# Fitting a nanobody to a DUF2605 helical surface

How can a binder cover exposed aromatic rings while accommodating the charged side chains around them? This helical site on a DUF2605 domain-containing protein from Cyanobacteriota poses that problem. Every structure and binding effect described here is computed, not measured.

Target: MPPDHPDNEADTQATLLAQVLSPLLDDFQYWFQRSLTLLEAGPLQGTSAEDQAKLLTRVQQAMAETQTAASLLAVTDGQVGVDPAQVMHWHALVAECWVVARRHRSLSS

Starting nanobody: QLQLVESGGGLVQAGGSMRLSCAASRNIRHFDVGWHRQAPGKQRELVAKIYMGLTYYADSVKGRFTISRDNTKNTVYLQMNSLKVEDTAVYYCAALDPFDDSLYWGQGTQVTVSS

The two are predicted to dock like this:
């Protein structure tokens, strides 16, 4: 029987993927946490109470999703990645949170 | 408060290379960080920026300039290769907190490209 050969290319790709994804997931969690702190502190200027409540729910869900993704990436040593469409959704949500935060600050001064 | 200090500027011959550094007084990992330049008689223009691993370059510098970040040193770099006389300017580092629009500028470093 031929000897087994480990697939070093797959291990190298997983390591490189983790090197890119892990910092990105940390950054999403950072921005979602800043957003949660703001959204939970009180009514925002420039955003309706209904829209604020919807945004809060969406950020809570995204925080949970990024935490799950980070745990899975760590447990699998980078063998399991993240769907690019999901990353695009998190980026869009972060950008929305930035708009809401900047609007609130500009109207509060 | 965030302080930014540029270094690495000076005189260089056309075709040469130079690396600028922007040292921050604290962690700037979550800042949108960019290099801007202002040539005599012209408006300040964005040259390059970096945020969350994404980079942007002005058309006039694409392929010649590279922006990079070392978060362990709180420093952002601009590697400038194949320098042209037209690259002569004061180069400024800027950091923007995209959440609250806090914007910080360095004092600038002069880059002079001689023919």
């Amino acid at each position: 029987m031929p000897p087994d050969h480990p697939d070093n290319e797959a291990d190298t790709q997983a390591t490189l993927l983790a090197q890119v994804l892990s910092p990105l997931l940390d950054d999403f969690q950072y921005w979602f946490q800043r957003s949660l702190t703001l959204l939970e502190a009180g009514p925002l200027q420039g955003t309706s109470a209904e829209d604020q409540a919807k945004l809060l729910t969406r950020v809570q869900q995204a925080m949970a999703e990024t935490q799950t993704a980070a745990s899975l990436l760590a447990v699998t040593d980078g063998q399991v990645g993240v769907d690019p469409a999901q990353v695009m959704h998190w980026h869009a949500l972060v950008a929305e949170c930035w708009v809401v935060a900047r609007r609130h600050r500009s109207l509060s001064s | 408060q965030l302080q930014l200090v540029e270094s690495g500027g000076g005189l260089v011959q056309a075709g040469g290379s130079m690396r600028l550094s922007c040292a921050a007084s604290r962690n700037i990992r979550h800042f949108d960080v960019g290099w801007h330049r202002q040539a005599p008689g012209k408006q300040r223009e964005l040259v390059a920026k970096i945020y969350m691993g994404l980079t942007y370059y002005a058309d006039s510098v694409k392929g010649r300039f590279t922006i990079s970040r070392d978060n362990t040193k709180n420093t952002v770099y601009l590697q400038m290769n194949s320098l042209k006389v037209e690259d002569t300017a004061v180069y400024y580092c800027a950091a923007l907190d995209p959440f609250d629009d806090s914007l910080y500028w360095g004092q600038g470093t002069q880059v002079t490209v001689s023919s």

Numbering runs sequentially along each chain, not by an antibody scheme. Each trial alters the nanobody's binding loops (CDR1 to CDR3) and is compared with the template, the best design so far.

## Trial 1: leucine 54 to arginine, aspartate 100 to threonine

Q: What follows from adding a positive charge to CDR2 and removing a negative one from CDR3?

A: The pair scores above the starting design and becomes the template. Arg54 rests against target His91, which leucine only grazed, and binder Met52 gains target Leu24. Thr100 stays against target Arg105 but gives up a backbone hydrogen bond to it and the salt bridge to target Arg34. Better packing may outweigh those losses, though neither swap can be credited alone.

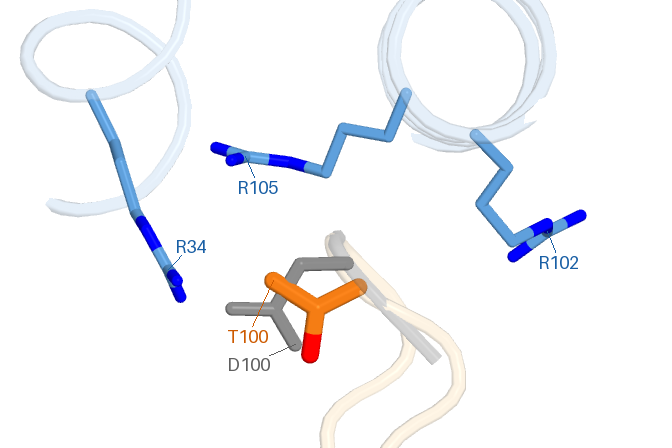
Aspartate 100 to threonine, with the old side chain gray, the new one orange, and target Arg34, Arg102 and Arg105 blue. Here and below, any dashes link polar atoms that lie close in one sampled model; the text follows the consensus of the predictions, so the two can differ.

## Trial 2: tyrosine 51 to tryptophan

Q: How does a larger ring fare in CDR2?

A: The predicted effect is negative, so tyrosine stays. Tryptophan still meets target Trp31 and Trp98 and adds His91 and Val94, while binder Asp101 gains a salt bridge to target Arg105. However, the hydrogen bond to target Trp31 disappears, and the bulkier ring may fit less comfortably despite touching more.

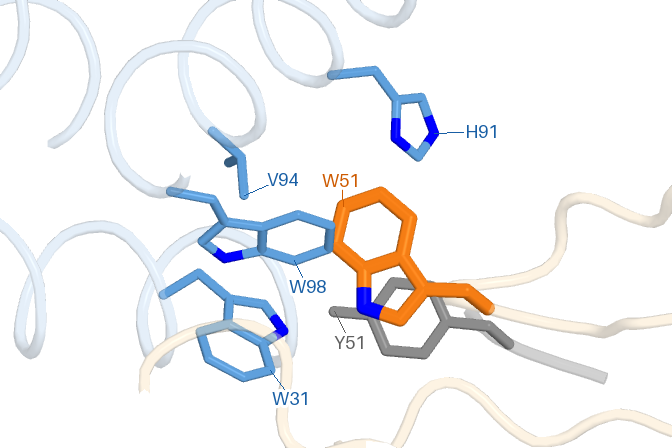
Tyrosine 51 to tryptophan, beside target Trp31, His91, Val94 and Trp98.

## Trial 3: methionine 52 to asparagine

Q: What does a short, polar side chain do at this CDR2 position?

A: It scores far below the template and is dropped. Met52 lies against target Leu24, Asp27, Phe28 and Trp31, a largely hydrophobic patch that probably offers an amide little in return for shedding water. The variant cannot be placed reliably, so its contacts are unknown.

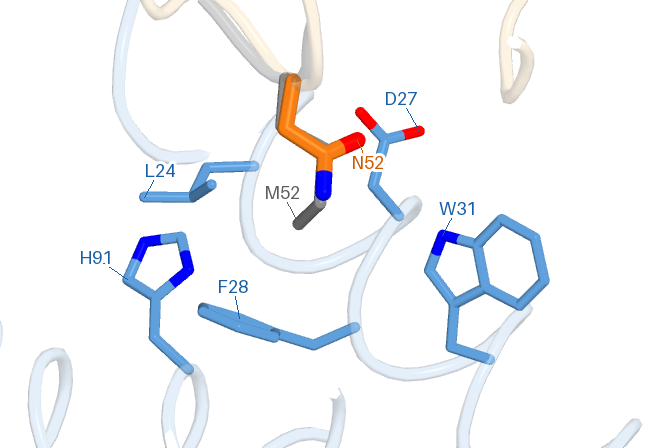
Methionine 52 to asparagine, overlaid on the earlier pose near target Leu24, Asp27, Phe28 and Trp31.

## Trial 4: aspartate 97 to glutamate

Q: What comes of lengthening this CDR3 acid by one carbon?

A: The predicted effect is positive, and Glu97 joins the template. Both acids form a salt bridge with target Arg34. Extra reach may ease the geometry, but the contacts do not explain the gain.

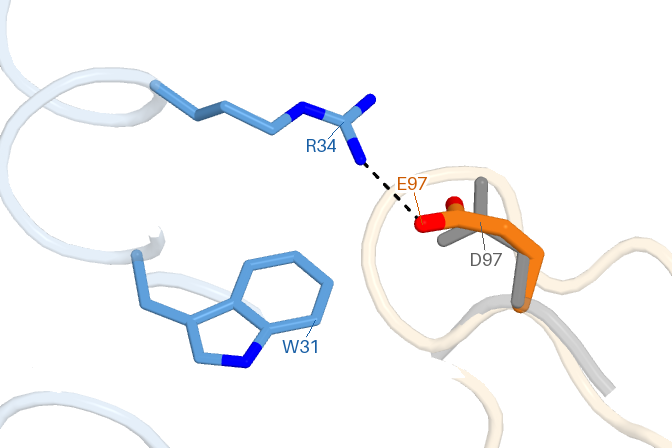
Aspartate 97 to glutamate, near target Trp31 and Arg34.

## Trial 5: arginine 29 to asparagine

Q: How does a neutral amide compare with arginine in CDR1?

A: It scores far below the template, which keeps Arg29. Arginine pairs with target Asp27 and hydrogen-bonds to the backbone of target Pro23. Asparagine only brushes that aspartate, presumably lacking the necessary length and charge. Binder Met52 also loses target Leu24.

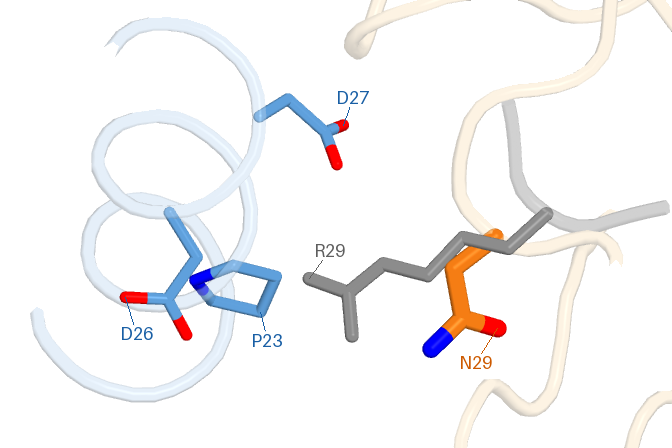
Arginine 29 to asparagine, with target Pro23, Asp26 and Asp27.

## Trial 6: aspartate 101 to leucine

Q: What happens when this CDR3 acid becomes hydrophobic?

A: The predicted effect is strongly negative, and the swap is discarded. Both residues lie against target Arg102, so the contacts give no explanation. A greasy side chain may be a poor neighbor for that charge.

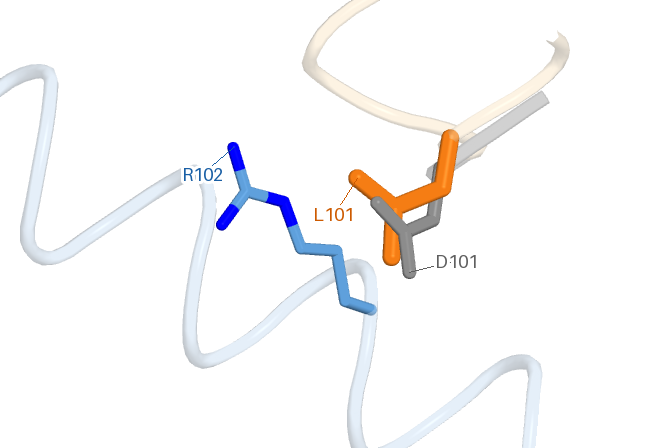
Aspartate 101 to leucine, beside target Arg102.

## Trial 7: histidine 30 to leucine

Q: What if an aliphatic side chain replaces this CDR1 ring?

A: The variant scores far below the template, so His30 remains. Histidine hydrogen-bonds to target Asp27 and nestles against target Tyr30 and Trp31. Its flat, polar ring may suit that combination, though the leucine variant yields no trustworthy pose for comparison.

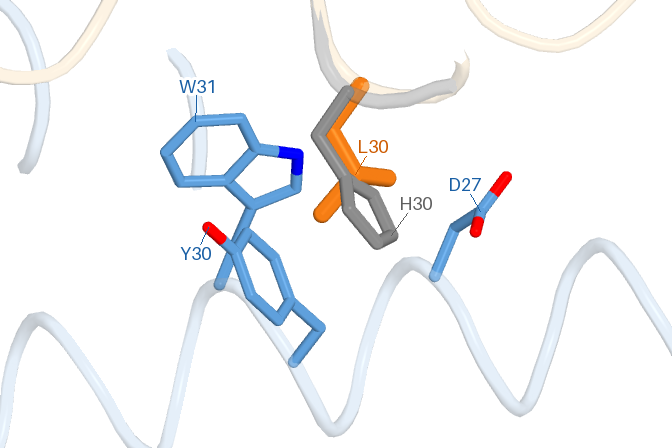
Histidine 30 to leucine, overlaid on the earlier pose by target Asp27, Tyr30 and Trp31.

## Trial 8: aspartate 101 to tryptophan

Q: How does a large aromatic fare in this acid's place?

A: Its predicted effect is strongly negative, leaving the template unchanged. Like aspartate, tryptophan touches target Arg102, but binder Pro98 loses its backbone hydrogen bond to that arginine. The bulk may disturb how CDR3 sits.

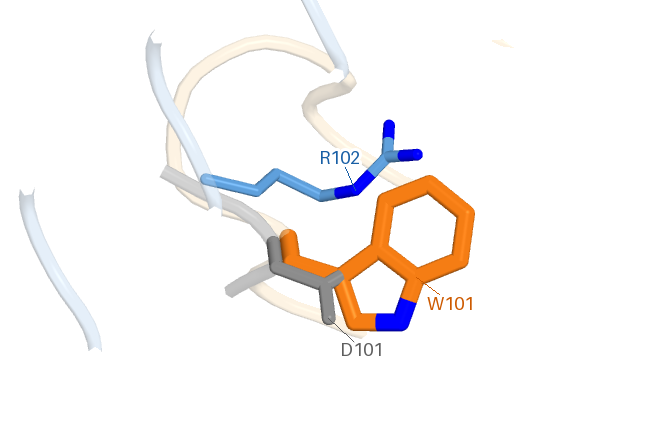
Aspartate 101 to tryptophan, next to target Arg102.

## Trial 9: tyrosine 51 to tryptophan, threonine 100 to tyrosine

Q: What results from enlarging residues in both CDR2 and CDR3?

A: The pair scores far below the template and is set aside. Trp51 adds target His91 and Val94 to the existing Trp98 contact, and Tyr100 adds a backbone hydrogen bond while staying against target Arg105. These gains do not explain the drop, although Trp51 was already unfavorable alone.

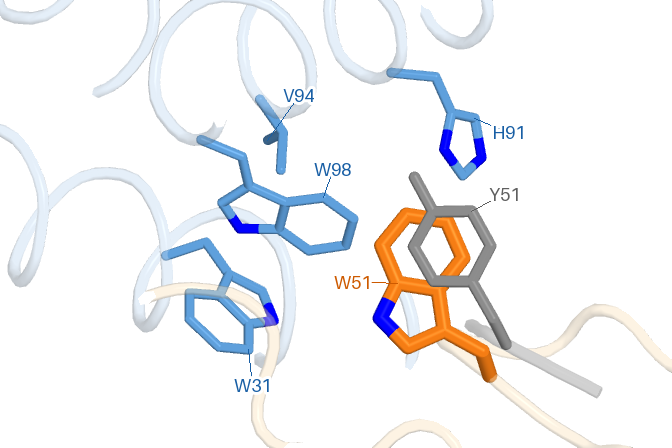
Tyrosine 51 to tryptophan, among target Trp31, His91, Val94 and Trp98.

## Trial 10: tyrosine 51 to valine, glutamate 97 to aspartate

Q: What about shortening a side chain in each of those loops?

A: The predicted effect is negative, and neither swap is kept. Tyr51 touches target Trp98, whereas valine finds no lasting partner. Binder Met52 trades target Leu24 and Asp27 for Trp98. Asp97 still pairs with target Arg34, but it reverses an earlier gain, so valine cannot be singled out.

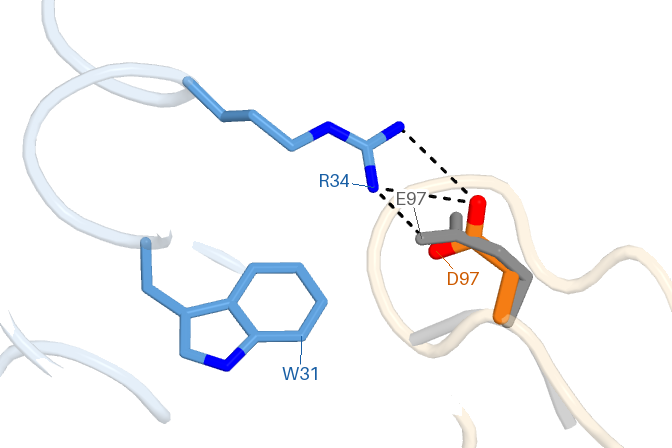
Glutamate 97 to aspartate, near target Trp31 and Arg34.

## Trial 11: histidine 30 to tryptophan, glutamate 97 to leucine

Q: How does the design respond when CDR1 and CDR3 become more hydrophobic?

A: It scores far below the template, which stands. The nanobody adopts a different pose, with position 30 leaving target Asp27, Tyr30 and Trp31 for Ala95, Trp98 and a backbone hydrogen bond to His91. Leu97 loses the salt bridge to target Arg34 and has no stable contact. Either swap could drive the move.

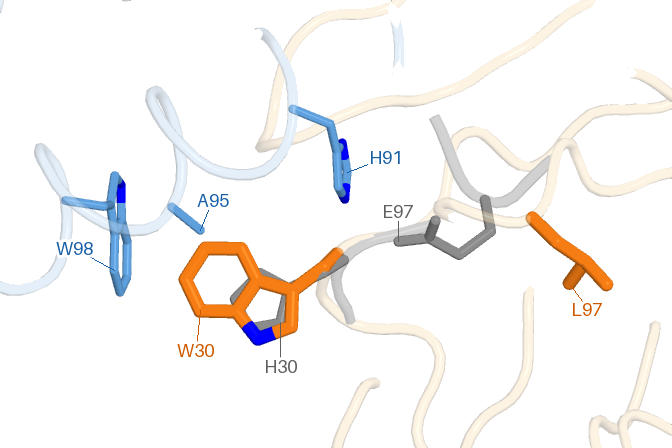
Histidine 30 to tryptophan and glutamate 97 to leucine, with the old binder overlaid on the new pose near target His91, Ala95 and Trp98.

## Trial 12: arginine 29 to tyrosine, tyrosine 51 to phenylalanine

Q: What happens when CDR1 gains a ring and CDR2 loses a hydroxyl?

A: The predicted effect is strongly negative, and both swaps are dropped. Tyr29 merely skims target Pro23, Asp26 and Asp27, without arginine's salt bridge or hydrogen bond. Binder Met52 exchanges target Leu24 for Trp98. Since Phe51 preserves the contact with target Trp98, losing Arg29 is the likelier cause.

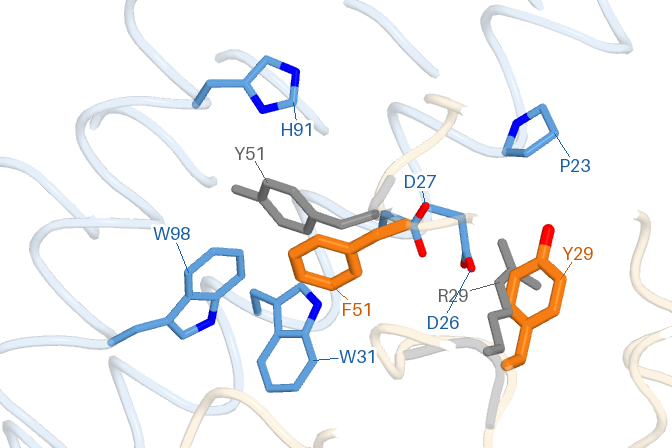
Arginine 29 to tyrosine and tyrosine 51 to phenylalanine, with target Pro23, Asp27, Trp31 and Trp98.

## Trial 13: glutamate 97 to isoleucine

Q: How does a branched hydrocarbon compare with this CDR3 acid?

A: It scores below the template, so Glu97 stays. Isoleucine cannot pair with target Arg34 and makes no consistent contact instead, suggesting that negative charge helps here.

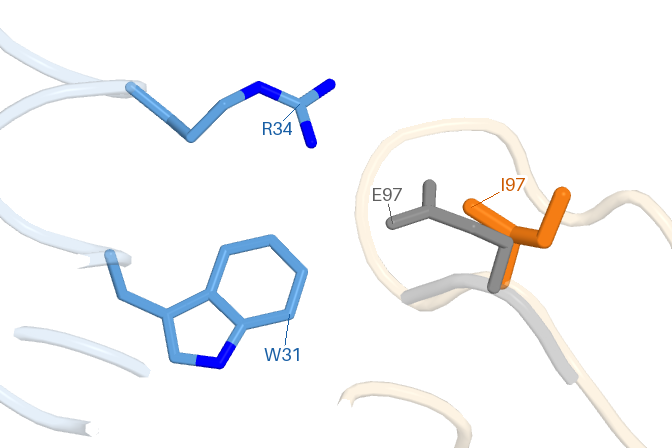
Glutamate 97 to isoleucine, by target Trp31 and Arg34.

## Trial 14: phenylalanine 99 to tryptophan

Q: What does a larger ring do in the middle of CDR3?

A: The predicted effect is positive, and Trp99 enters the template. Both rings contact target Trp31, Arg34, Ser35, Leu38, Trp98 and Ala101, but the indole may fill that space more completely. The gain comes even though binder Glu97 loses its salt bridge to target Arg34.

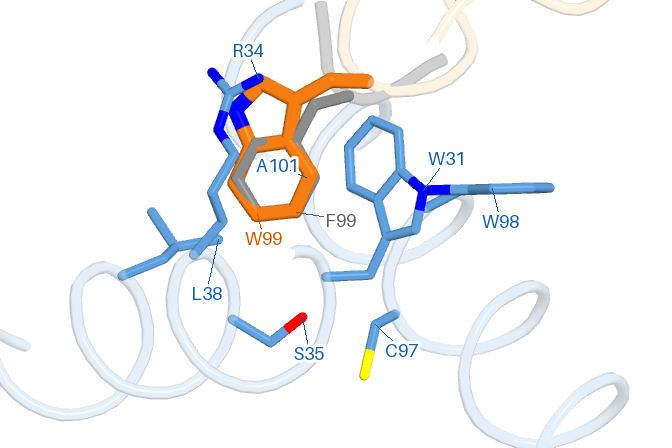
Phenylalanine 99 to tryptophan, among target Trp31, Arg34, Ser35, Leu38, Trp98 and Ala101.

## Trial 15: methionine 52 to leucine, aspartate 101 to glycine

Q: What follows from branching a CDR2 side chain and removing one from CDR3?

A: This pair scores above the template and replaces it. Leu52 keeps target Leu24, Asp27, Phe28 and His91, trades Trp31 for Trp98, and adds a backbone hydrogen bond to His91. Gly101 retains only a glancing contact with target Arg102. Snugger packing, a freer loop or both may be responsible.

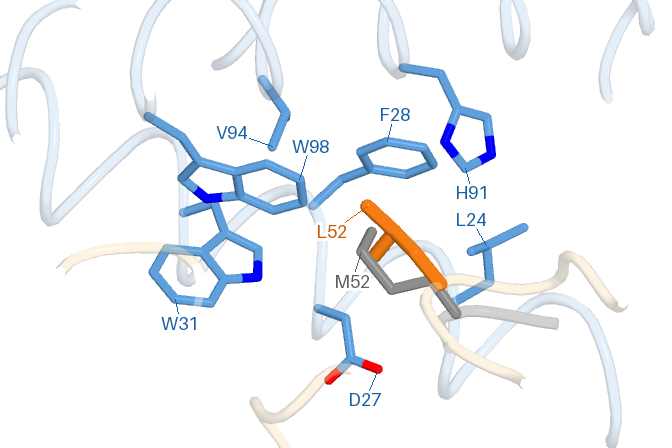
Methionine 52 to leucine, with target Leu24, Asp27, Phe28, His91 and Trp98.

## Trial 16: tyrosine 51 to valine

Q: How does valine fare as a single swap beside binder Leu52?

A: The predicted effect is about neutral, and the template keeps tyrosine. Valine loses the hydrogen bond and packing with target Trp31, retains Trp98 and gains a backbone hydrogen bond to His91. Binder His30 regains its hydrogen bond to target Asp27, while Leu52 trades target Leu24 for Val94. These changes may roughly cancel.

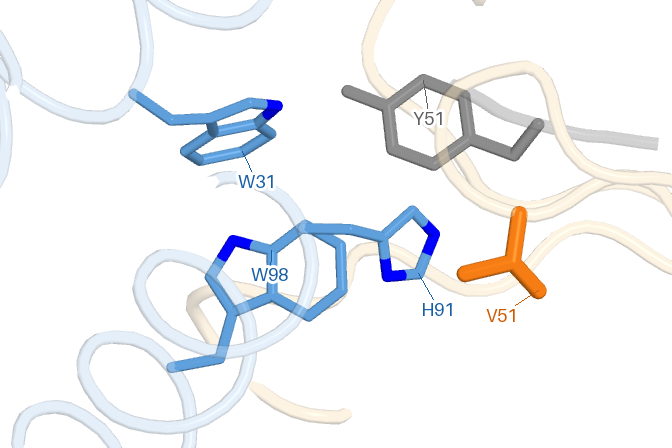
Tyrosine 51 to valine, beside target Trp31, His91 and Trp98.

## Trial 17: threonine 100 to tyrosine, glycine 101 to isoleucine

Q: What comes of enlarging two neighbors in CDR3?

A: The result scores far below the template and is not kept. The pose shifts, taking these positions away from target Arg105 and Arg102. Tyr100 grazes target Pro84, while Ile101 meets target Leu17, Val82, Pro84 and Val87. Binder Leu52 loses target Leu24 and its hydrogen bond to His91, suggesting that the new contacts come at the original fit's expense.

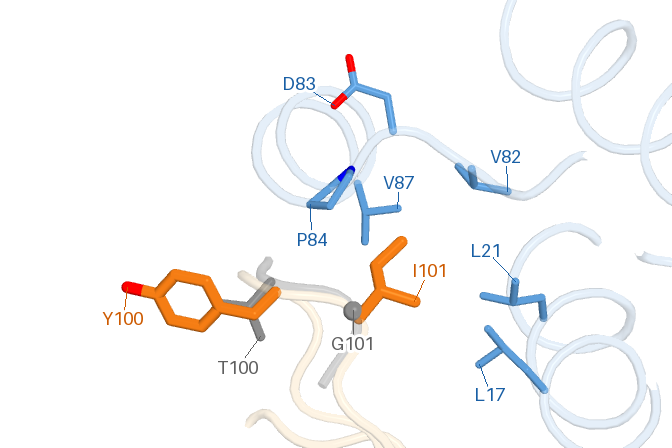
Threonine 100 to tyrosine and glycine 101 to isoleucine, with the old binder overlaid on the new pose near target Leu17, Val82, Pro84 and Val87.

## The resulting design

The best design comes from trial 15 and scores far above the start in the predictions. It carries Leu52, Arg54, Glu97, Trp99, Thr100 and Gly101.

Final nanobody: QLQLVESGGGLVQAGGSMRLSCAASRNIRHFDVGWHRQAPGKQRELVAKIYLGRTYYADSVKGRFTISRDNTKNTVYLQMNSLKVEDTAVYYCAALEPWTGSLYWGQGTQVTVSS

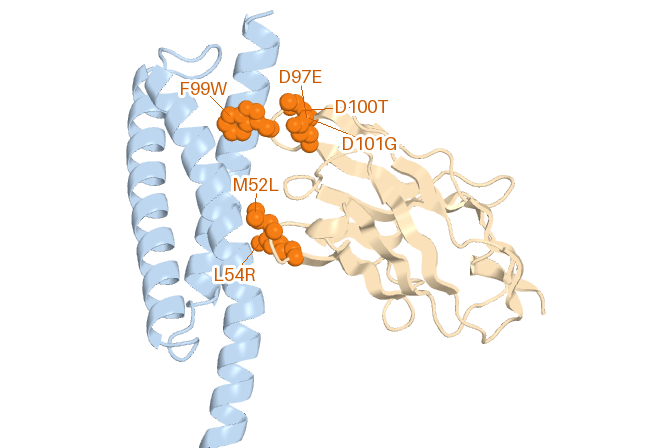
The final complex, with the target pale blue, the binder pale orange and side chains that differ from the start as orange spheres.

## What this target wants

The predictions favor a hydrophobic center with polar edges. Binder position 99 prefers tryptophan, which joins Pro98 in covering target Trp31 and Trp98. Position 52 suits leucine or methionine against target Leu24 and Phe28. In CDR1, the favored residues are Arg29, reaching target Asp27 and Pro23, and His30, against target Tyr30 and Trp31. Glutamate does best at binder position 97, although the final model lacks its salt bridge. Arg54 and Thr100 touch target His91 and Arg105, respectively, but are supported only as a pair.

On the binder, the predictions argue against replacing Arg29 or His30, and against a short polar residue at 52, tryptophan at 51, or sizable hydrophobic residues at 97 or 101. Extra contacts alone do not ensure stronger predicted binding.